Student: Our target is the phosphonate C-P lyase system protein PhnH, from Bacteria, and the sequence shown may be one domain of it. The starting binder is a nanobody of 115 residues.
Target sequence: MKFVKQGFNDPIHDAQNVFRFILNAMSMPSSLQTMPSELSFGQANAATTQILLALTDSTTPIWISEAFKTDSELTQNLQFHANTPLATRQDKASFALLGGDQNADINEFCWGSAEYPETSTTLIIQVNSLSKGVELELSGPGIDGKALINVDGIHQSLLNQIMVISKSQPLGIDVLLTCENQLMALPRTTLIALANKEDSSCTLQ
Starting binder sequence: QVQLVESGGGLVQAGGSLRLSCAASGFTVEYFTMYWYRQAPGKEREWVAAIEGIEGATEYADSVKGRFTISRDNAKNTVYLQMNSLKPEDTAVYYCYVSIIKHYWGQGTQVTVSA

The predicted pose of the binder on its target:
């Protein structure tokens, strides 16, 4: 590509700093982390861009959904700054990037194994909002009782697949939801349900 | 930075006991599933035990059920593996492991069980 954008100002310290936000998101699923930079490559939002710069390199191939395959600013800057190869197959991906309106069969990604737990794919999904939309109820590690989150701009089939990842524990895929410079994690251990409350348990019965 | 350091390995006779420790830094063990793995010479690495974040539910490989106990001390940010009724086939290097997007292994601690 004929233009390469500036990456991190201080790659080592900035990558370490970004990792702390990712760690916090994973420690506290349902918490919303505001990432420290507005840096973005092409159609990758600022949170996605920072995640990819901090966590990917020549050993971590990334699979990208069709909408991102024609994004030469994204792919050229990722190659230039991180040397991250594109995975042509889902089962060779260390990372996967989807736009929220995109779908994929996540069973085709790497879910890890008891022998090789490090082979699981991390799924990054760009959504339209982390404060509006479908209401989900979360529980599991890092959550005291239950927590409610909202997500707008995620393909229904993709959401349905994500909601059942925890049934495969200890195998699975960790999910990072991004919007602008905001990040929320849904680790494979997180139980996810629609916040669809039935009033049959109310006092009138 | 995330770091895992195992200790407590050694030489022990069959039927004996050892307690392994995994001291963690750079993250809070309470919030993550922590694992023990082992690798005997000439064999593939195998999972041994896990303890889930927060609630502390435990799981074990069939080969160690009833003999090994995984636990943690959140105040010390440390995970333990209590190994009882040790057998020569338990001889291996034991590794502590956590996945937080990136994957972290300790350097391992040798356990040798003599007949």
């Amino acid at each position: 590509m004929k233009f390469v954008k500036q990456g991190f100002n201080d790659p080592i310290h900035d990558a370490q700093n970004v990792f702390r936000f990712i760690l916090n998101a994973m420690s506290m699923p349902s918490s919303l982390q505001t990432m420290p930079s507005e840096l973005s490559f092409g159609q990758a939002n600022a949170a996605t861009t920072q995640i990819l710069l901090a966590l990917t390199d020549s050993t971590t191939p990334i699979w990208i959904s069709e909408a991102f395959k024609t994004d030469s600013e994204l792919t050229q800057n990722l190659q230039f700054h991180a040397n991250t190869p594109l995975a042509t197959r889902q089962d060779k991906a260390s990372f996967a990037l989807l736009g929220g309106d995109q779908n994929a069969d996540i069973n085709e990604f790497c879910w890890g194994s008891a022998e090789y737990p490090e082979t699981s794919t991390t799924l990054i999904i760009q959504v339209n909002s982390l404060s509006k939309g479908v209401e989900l109820e979360l529980s599991g590690p890092g959550i005291d009782g239950k927590a409610l989150i909202n997500v707008d701009g995620i393909h229904q089939s993709l959401l349905n697949q994500i909601m059942v990842i925890s049934k495969s524990q200890p195998l699975g895929i960790d999910v990072l939801l991004t919007c602008e410079n905001q990040l929320m994690a849904l680790p494979r251990t997180t139980l996810i349900a629609l916040a669809n409350k039935e009033d049959s348990s109310c006092t009138l019965q | 930075q995330v770091q895992l350091v195992e200790s407590g390995g050694g030489l022990v006779q069959a039927g004996g006991s050892l307690r392994l420790s995994c001291a963690a830094s750079g993250f809070t063990v309470e919030y993550f599933t922590m694992y023990w793995y082992r690798q005997a010479p000439g064999k593939e690495r195998e999972w041994v035990a896990a303890i889930e974040g927060i609630e502390g539910a435990t799981e074990y490989a069939d080969s160690v059920k009833g003999r090994f106990t995984i636990s943690r001390d959140n105040a010390k940010n440390t995970v333990y593996l209590q190994m009882n009724s040790l057998k020569p086939e338990d001889t291996a290097v034991y590794y502590c492991y956590v996945s937080i997007i990136k994957h972290y292994w300790g350097q391992g601690t040798q356990v040798t069980v003599s007949a």
How is the binding known, and where does the nanobody sit?

Tutor: Every structure and every outcome we discuss is computed by a structure prediction model; no assay has measured any of it. Residue numbers simply count along each chain as shown, so they don't follow an antibody numbering scheme.

In the starting model, the nanobody covers a largely greasy patch of the target. Target helix residues Phe19, Leu23 and Met26 line it, with Leu55 and Phe95 close by. The binder's CDR1 supplies Phe27, Tyr31 and Phe32, which pack around Leu23, Met26 and Ser27. Its CDR3 supplies Ile100 and Ile101, which reach Met26 and the neighbouring hydrophobic residues, and Tyr104, which packs against Phe19. CDR2 adds Ile54, lying on target Pro141 and Gly142.

The rim is more polar. Binder Arg45 forms a salt bridge with target Glu118, and the side chain of binder His103 hydrogen-bonds to that glutamate's backbone. This starting design is the first incumbent, and each trial is compared with whichever design is the incumbent at the time.

Student: Trial 1 is T33H, in CDR1. Does this mutation compromise predicted binding relative to the incumbent?

Tutor: Yes, the model ranks it worse, so the starting design stays the incumbent. Binder Thr33 only grazes target Thr189. His33 reaches further, packing on both Pro141 and Thr189. The variant therefore gains contact and still drops in the ranking, and the contacts don't explain why. A fuller list of contacts is no guarantee of a better prediction.

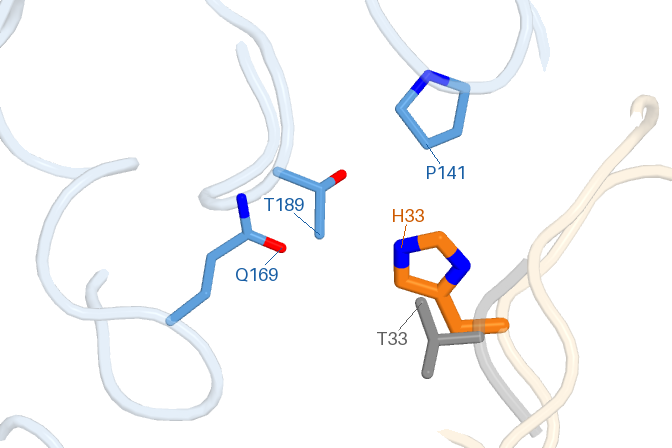
Close-up of T33H with target residues Pro141, Gln169 and Thr189; the old side chain is gray, the new one orange and the target's residues blue. Throughout, dashed lines are the polar contacts of just the one model drawn; the text follows the consensus of the predictions, so the two can differ.

Student: Trial 2 is F32T, also in CDR1. How does this variant fare against the target in the predictions, compared with the incumbent?

Tutor: It fares far worse, and the incumbent is unchanged. Phe32 packs on target Leu23, Met26 and Ser27. With threonine there, the model can no longer place the residue with any confidence. Threonine is smaller and more polar than phenylalanine and has no ring, so it probably offers too little to this greasy patch.

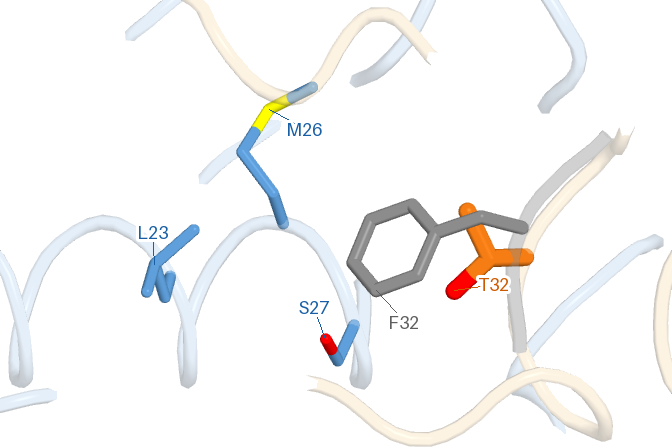
Close-up of F32T with target residues Leu23, Met26 and Ser27.

Student: Trial 3 moves to CDR3. Consider Y104F: does it raise, lower or preserve predicted binding?

Tutor: It raises it, by a large margin, and the Y104F design becomes the new incumbent. Residue 104 packs on target Phe19 both before and after. The mutation removes only the tyrosine's hydroxyl, so a likely reason is that a purely hydrophobic ring suits Phe19 better. Elsewhere, binder Ile101 picks up a contact with target Asp174.

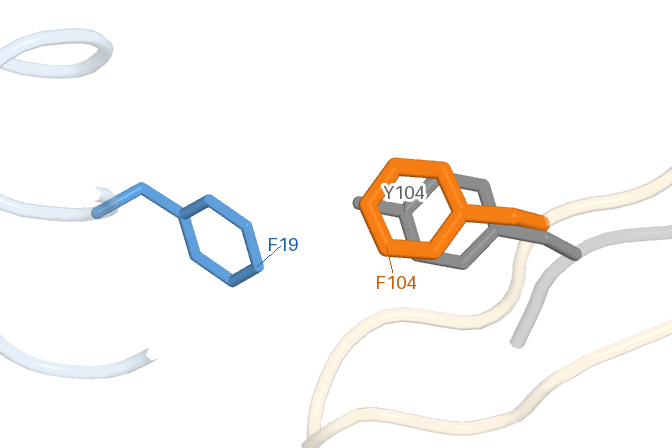
Close-up of Y104F with target residue Phe19.

Student: Trial 4 makes two mutations at once, F32M in CDR1 and I54Y in CDR2. Is it correct to say that this variant is predicted to outperform the incumbent?

Tutor: Incorrect; it is ranked worse, and the Y104F design remains the incumbent. Met32 keeps its packing on target Ser27 but loses Leu23 and Met26. Tyr54 leaves Pro141 for Ile143 and Asp144, and hydrogen-bonds to Asp144. Binder Glu52 gains packing on Pro141, while Glu44 loses a hydrogen bond to Tyr116 and Ile101 loses Asp174. The lost hydrophobic contacts at position 32 may contribute, but the two mutations come together, so neither can be blamed alone.

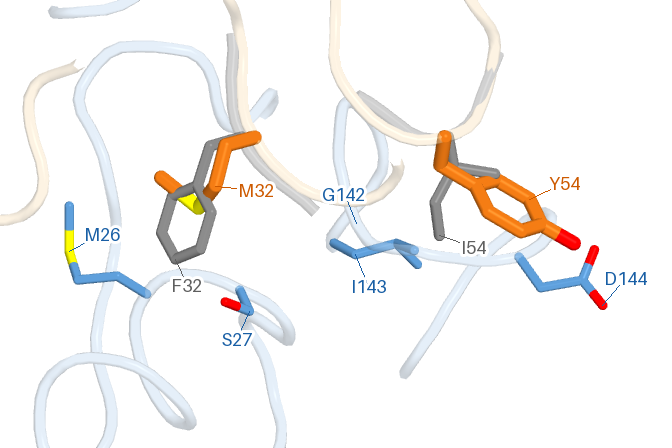
Close-up of I54Y and F32M, with the old binder laid onto the new pose, and target residues Met26, Ser27, Gly142, Ile143 and Asp144.

Student: Trial 5 is F27Y, at the start of CDR1. What is the predicted verdict?

Tutor: Neutral; the model ranks it about level with the incumbent, which stays in place. Phe27 packs on target Leu23, and Tyr27 does the same. Both are aromatic and similar in size, so it seems the extra hydroxyl neither helps nor hurts here.

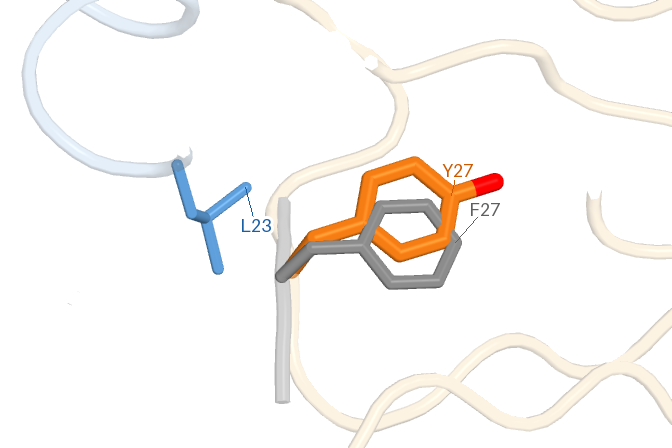
Close-up of F27Y with target residue Leu23.

Student: Trial 6 pairs I101W with K102S, both in CDR3. Does the pair compromise predicted binding?

Tutor: Yes, severely: it is ranked far worse, and the incumbent stands. Ile101 is deeply engaged, packing on target Ile22, Met26, Leu55, Phe95, Thr122 and Asp174, while Lys102 packs on Phe19 and Leu55. After the change, neither Trp101 nor Ser102 gets a reliable position in the model. Tryptophan is much larger than isoleucine and may be too big for such a crowded spot, though the trial can't separate its effect from that of the lost lysine.

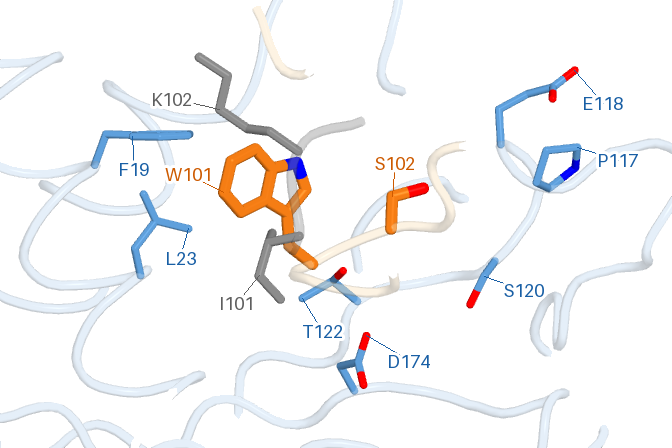
Close-up of I101W and K102S with target residues Phe19, Leu23, Pro117, Glu118, Ser120, Thr122 and Asp174.

Student: Trial 7 is Y31N, back in CDR1. How does it fare in the predictions against the incumbent?

Tutor: About equally, so the incumbent doesn't change. Tyr31 packs on target Ser27 and Gly142. Asn31 is smaller and merely skims Ser27, Pro141 and Gly142. Since that thinner contact costs nothing in the ranking, the tyrosine's bulk is probably not essential.

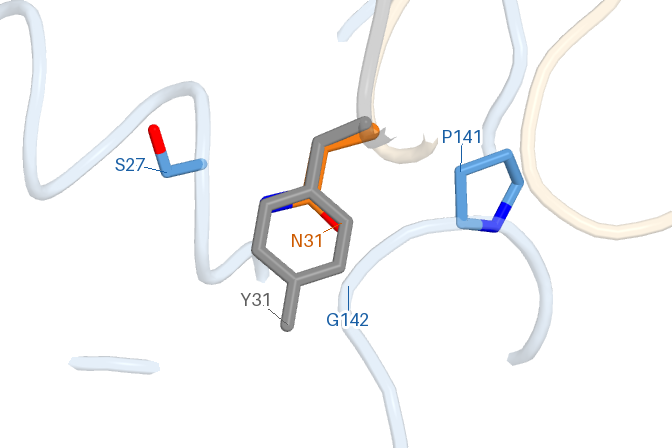
Close-up of Y31N with target residues Ser27, Pro141 and Gly142.

Student: Trial 8 is F32N. Does it raise, lower or preserve predicted binding?

Tutor: It lowers it, by a large margin, and the incumbent is kept. Phe32 again starts out packed on target Leu23, Met26 and Ser27, and the model finds no dependable placement for Asn32. A polar amide is likely a poor replacement for an aromatic ring among hydrophobic neighbours.

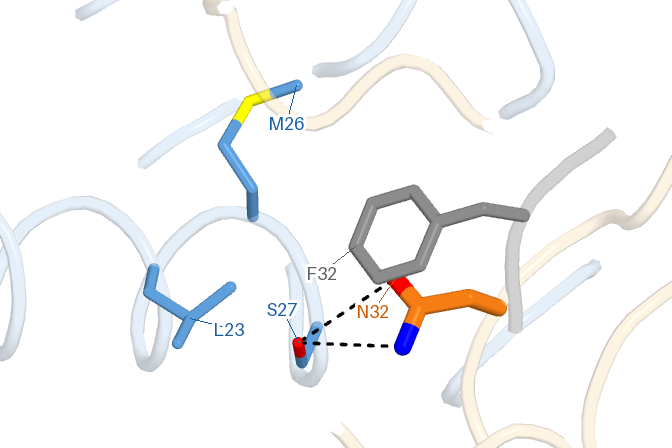
Close-up of F32N with target residues Leu23, Met26 and Ser27.

Student: Trial 9 combines F32S in CDR1 with H103R in CDR3. Is it correct to say that this variant is predicted to outperform the incumbent?

Tutor: Incorrect; it falls far below the incumbent, which stays. Phe32 gives up its packing on Leu23, Met26 and Ser27. His103 gives up its packing on target Glu118 and its side chain's hydrogen bond to that residue's backbone. Neither Ser32 nor Arg103 is placed with confidence. Arginine's positive charge might be expected to suit Glu118, but it doesn't rescue this pair. How much of the fall belongs to H103R is unknown.

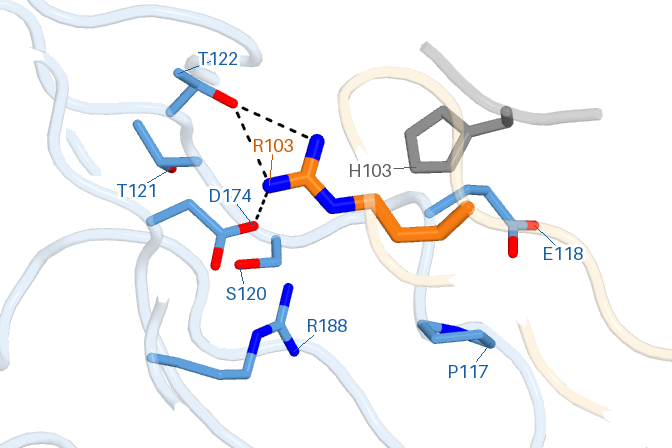
Close-up of H103R with target residues Pro117, Glu118, Ser120, Thr121, Thr122, Asp174 and Arg188.

Student: Trial 10 is I54G, in CDR2. What is the predicted verdict?

Tutor: Beneficial; it is ranked better, and the design carrying both Y104F and I54G becomes the incumbent. Ile54 packs on target Pro141, whereas Gly54, with no side chain, hardly meets it. Contact is lost and the ranking still improves, so this spot probably gains little from a bulky side chain. The contacts alone don't show where the benefit comes from.

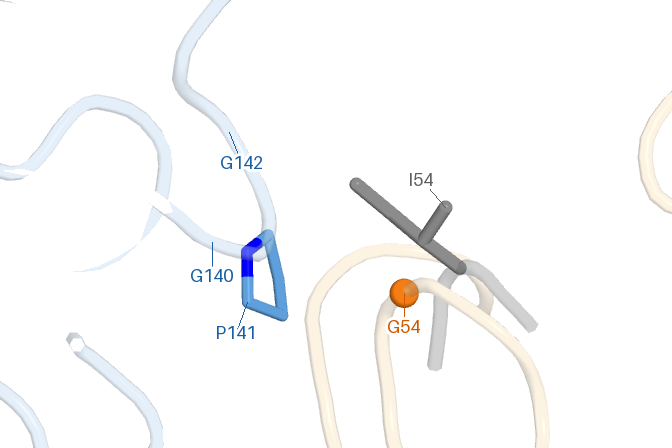
Close-up of I54G with target residues Gly140, Pro141 and Gly142.

Student: Trial 11 is E30A, in CDR1. Does it compromise predicted binding relative to the incumbent?

Tutor: No, it matches it, and the incumbent carries on. Glu30 only brushes target Pro141, and Ala30 has no lasting contact with the target at all. Proline offers no charge to pair with glutamate, which may be why losing the acid makes no difference.

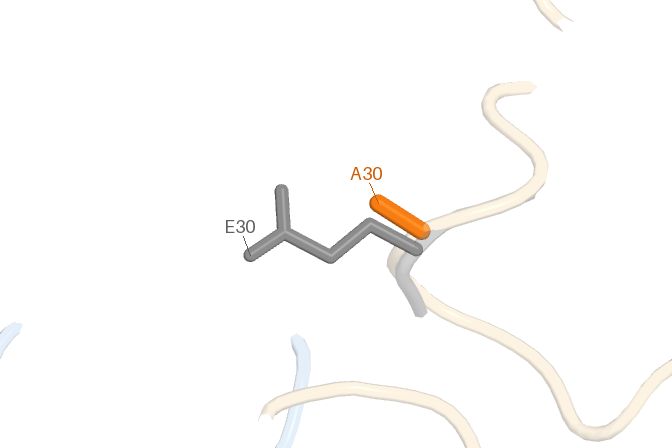
Close-up of E30A; no target residue is close enough to be drawn.

Student: Trial 12 makes two CDR1 mutations, G26N and F27Y. How does this variant fare in the predictions?

Tutor: It fares about the same as the incumbent, which is retained. Residue 26 lightly touches target Leu23 whether it is glycine or asparagine, and residue 27 packs on Leu23 as either phenylalanine or tyrosine. With the contacts so little altered, a level result is unsurprising.

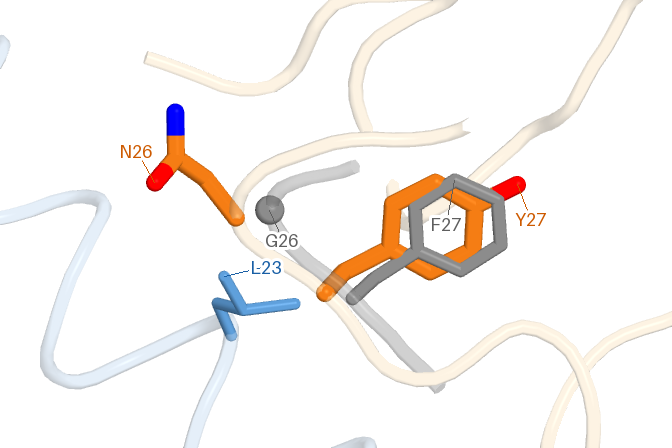
Close-up of F27Y and G26N with target residue Leu23.

Student: Trial 13 joins Y31I in CDR1 to S99Y in CDR3. Does the pair raise, lower or preserve predicted binding?

Tutor: It raises it, and the incumbent now carries Y104F, I54G, Y31I and S99Y. Ile31 packs on target Ser27, Pro141 and Gly142, adding Pro141 to what Tyr31 had. Ser99 has no steady contact, whereas Tyr99 packs on Pro117 and Glu118.

The surroundings shift too. Binder Tyr35 gains Pro117, while Tyr37 packs on Tyr116 instead of Pro117 and its side chain hydrogen-bonds to the backbone of Glu115. Tyr97 loses Pro117, and Glu44 loses its hydrogen bond to Tyr116. The large new ring at position 99 may well help, but no trial separates the two mutations.

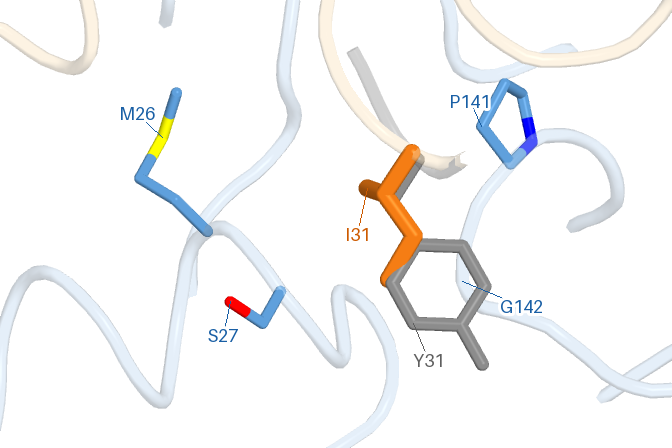
Close-up of Y31I with target residues Met26, Ser27, Pro141 and Gly142.

Student: Trial 14 is F32Y. Is it correct to say that this variant is predicted to outperform the incumbent?

Tutor: Incorrect; it is ranked far worse, and the incumbent holds. In the current model Phe32 packs on target Met26 and Ser27, and Tyr32 has no trustworthy position. The ring is still there, so the added polar hydroxyl is the likely problem, although the contacts don't show how it does harm.

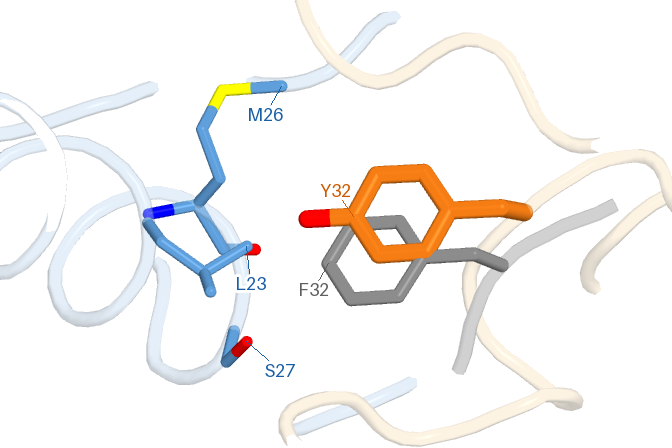
Close-up of F32Y with target residues Leu23, Met26 and Ser27.

Student: Trial 15 is F32L. What is the predicted verdict?

Tutor: Detrimental, again by a large margin, and the incumbent is unchanged. Phe32's packing on Met26 and Ser27 gives way to a leucine the model can't settle. Leucine is hydrophobic but has no aromatic ring, so greasiness alone seems not to be enough here.

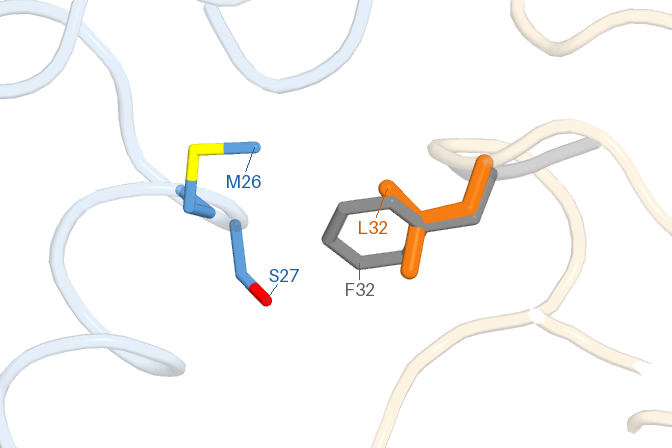
Close-up of F32L with target residues Met26 and Ser27.

Student: Which design is the overall best, then?

Tutor: The one from trial 13, with Y104F, I54G, Y31I and S99Y. It is predicted to bind far better than the starting design, and its modelled interface is confident.
Final binder sequence: QVQLVESGGGLVQAGGSLRLSCAASGFTVEIFTMYWYRQAPGKEREWVAAIEGGEGATEYADSVKGRFTISRDNAKNTVYLQMNSLKPEDTAVYYCYVYIIKHFWGQGTQVTVSA

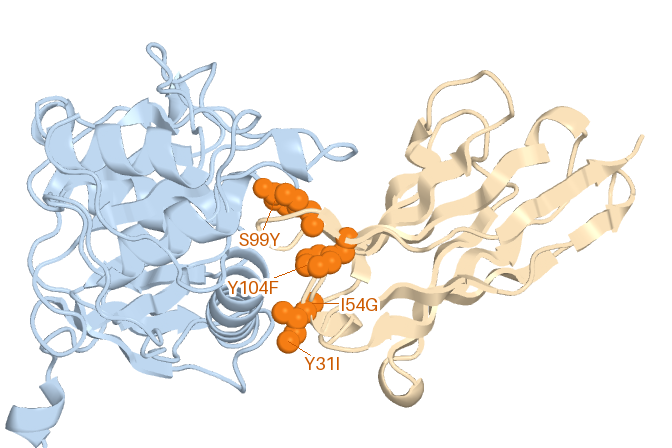
The whole final complex, with the target in pale blue, the binder in pale orange and the side chains that differ from the start as orange spheres.

Student: What does this target want from a binder?

Tutor: The predictions favor a hydrophobic core with a few polar contacts at its edge.

Position 32 is the most demanding. Phenylalanine is favored against Met26 and its neighbours; threonine, asparagine, tyrosine and leucine each fare far worse alone, and serine and methionine appear only in losing pairs. Position 104 wants phenylalanine rather than tyrosine against Phe19. At position 101, keep isoleucine, which fills the space around Met26, Leu55 and Phe95; tryptophan fails there, though only alongside the loss of Lys102. Ile100 packs on Leu23 and Met26 but is never varied.

Near Pro117 and Glu118, Tyr99 looks useful, and so does Ile31 beside Pro141, but their gain is shared. His103 contacts Glu118 and is best kept, with the caution that H103R is tried only together with F32S.

Other positions are more forgiving. Position 27 accepts either phenylalanine or tyrosine, and changes at 26 and 30 matter little. At position 54 glycine is favored over isoleucine, so avoid assuming that every gap needs filling. Avoid histidine at 33 as well, even though it adds contacts. Above all, avoid polar or ring-free replacements for Phe32.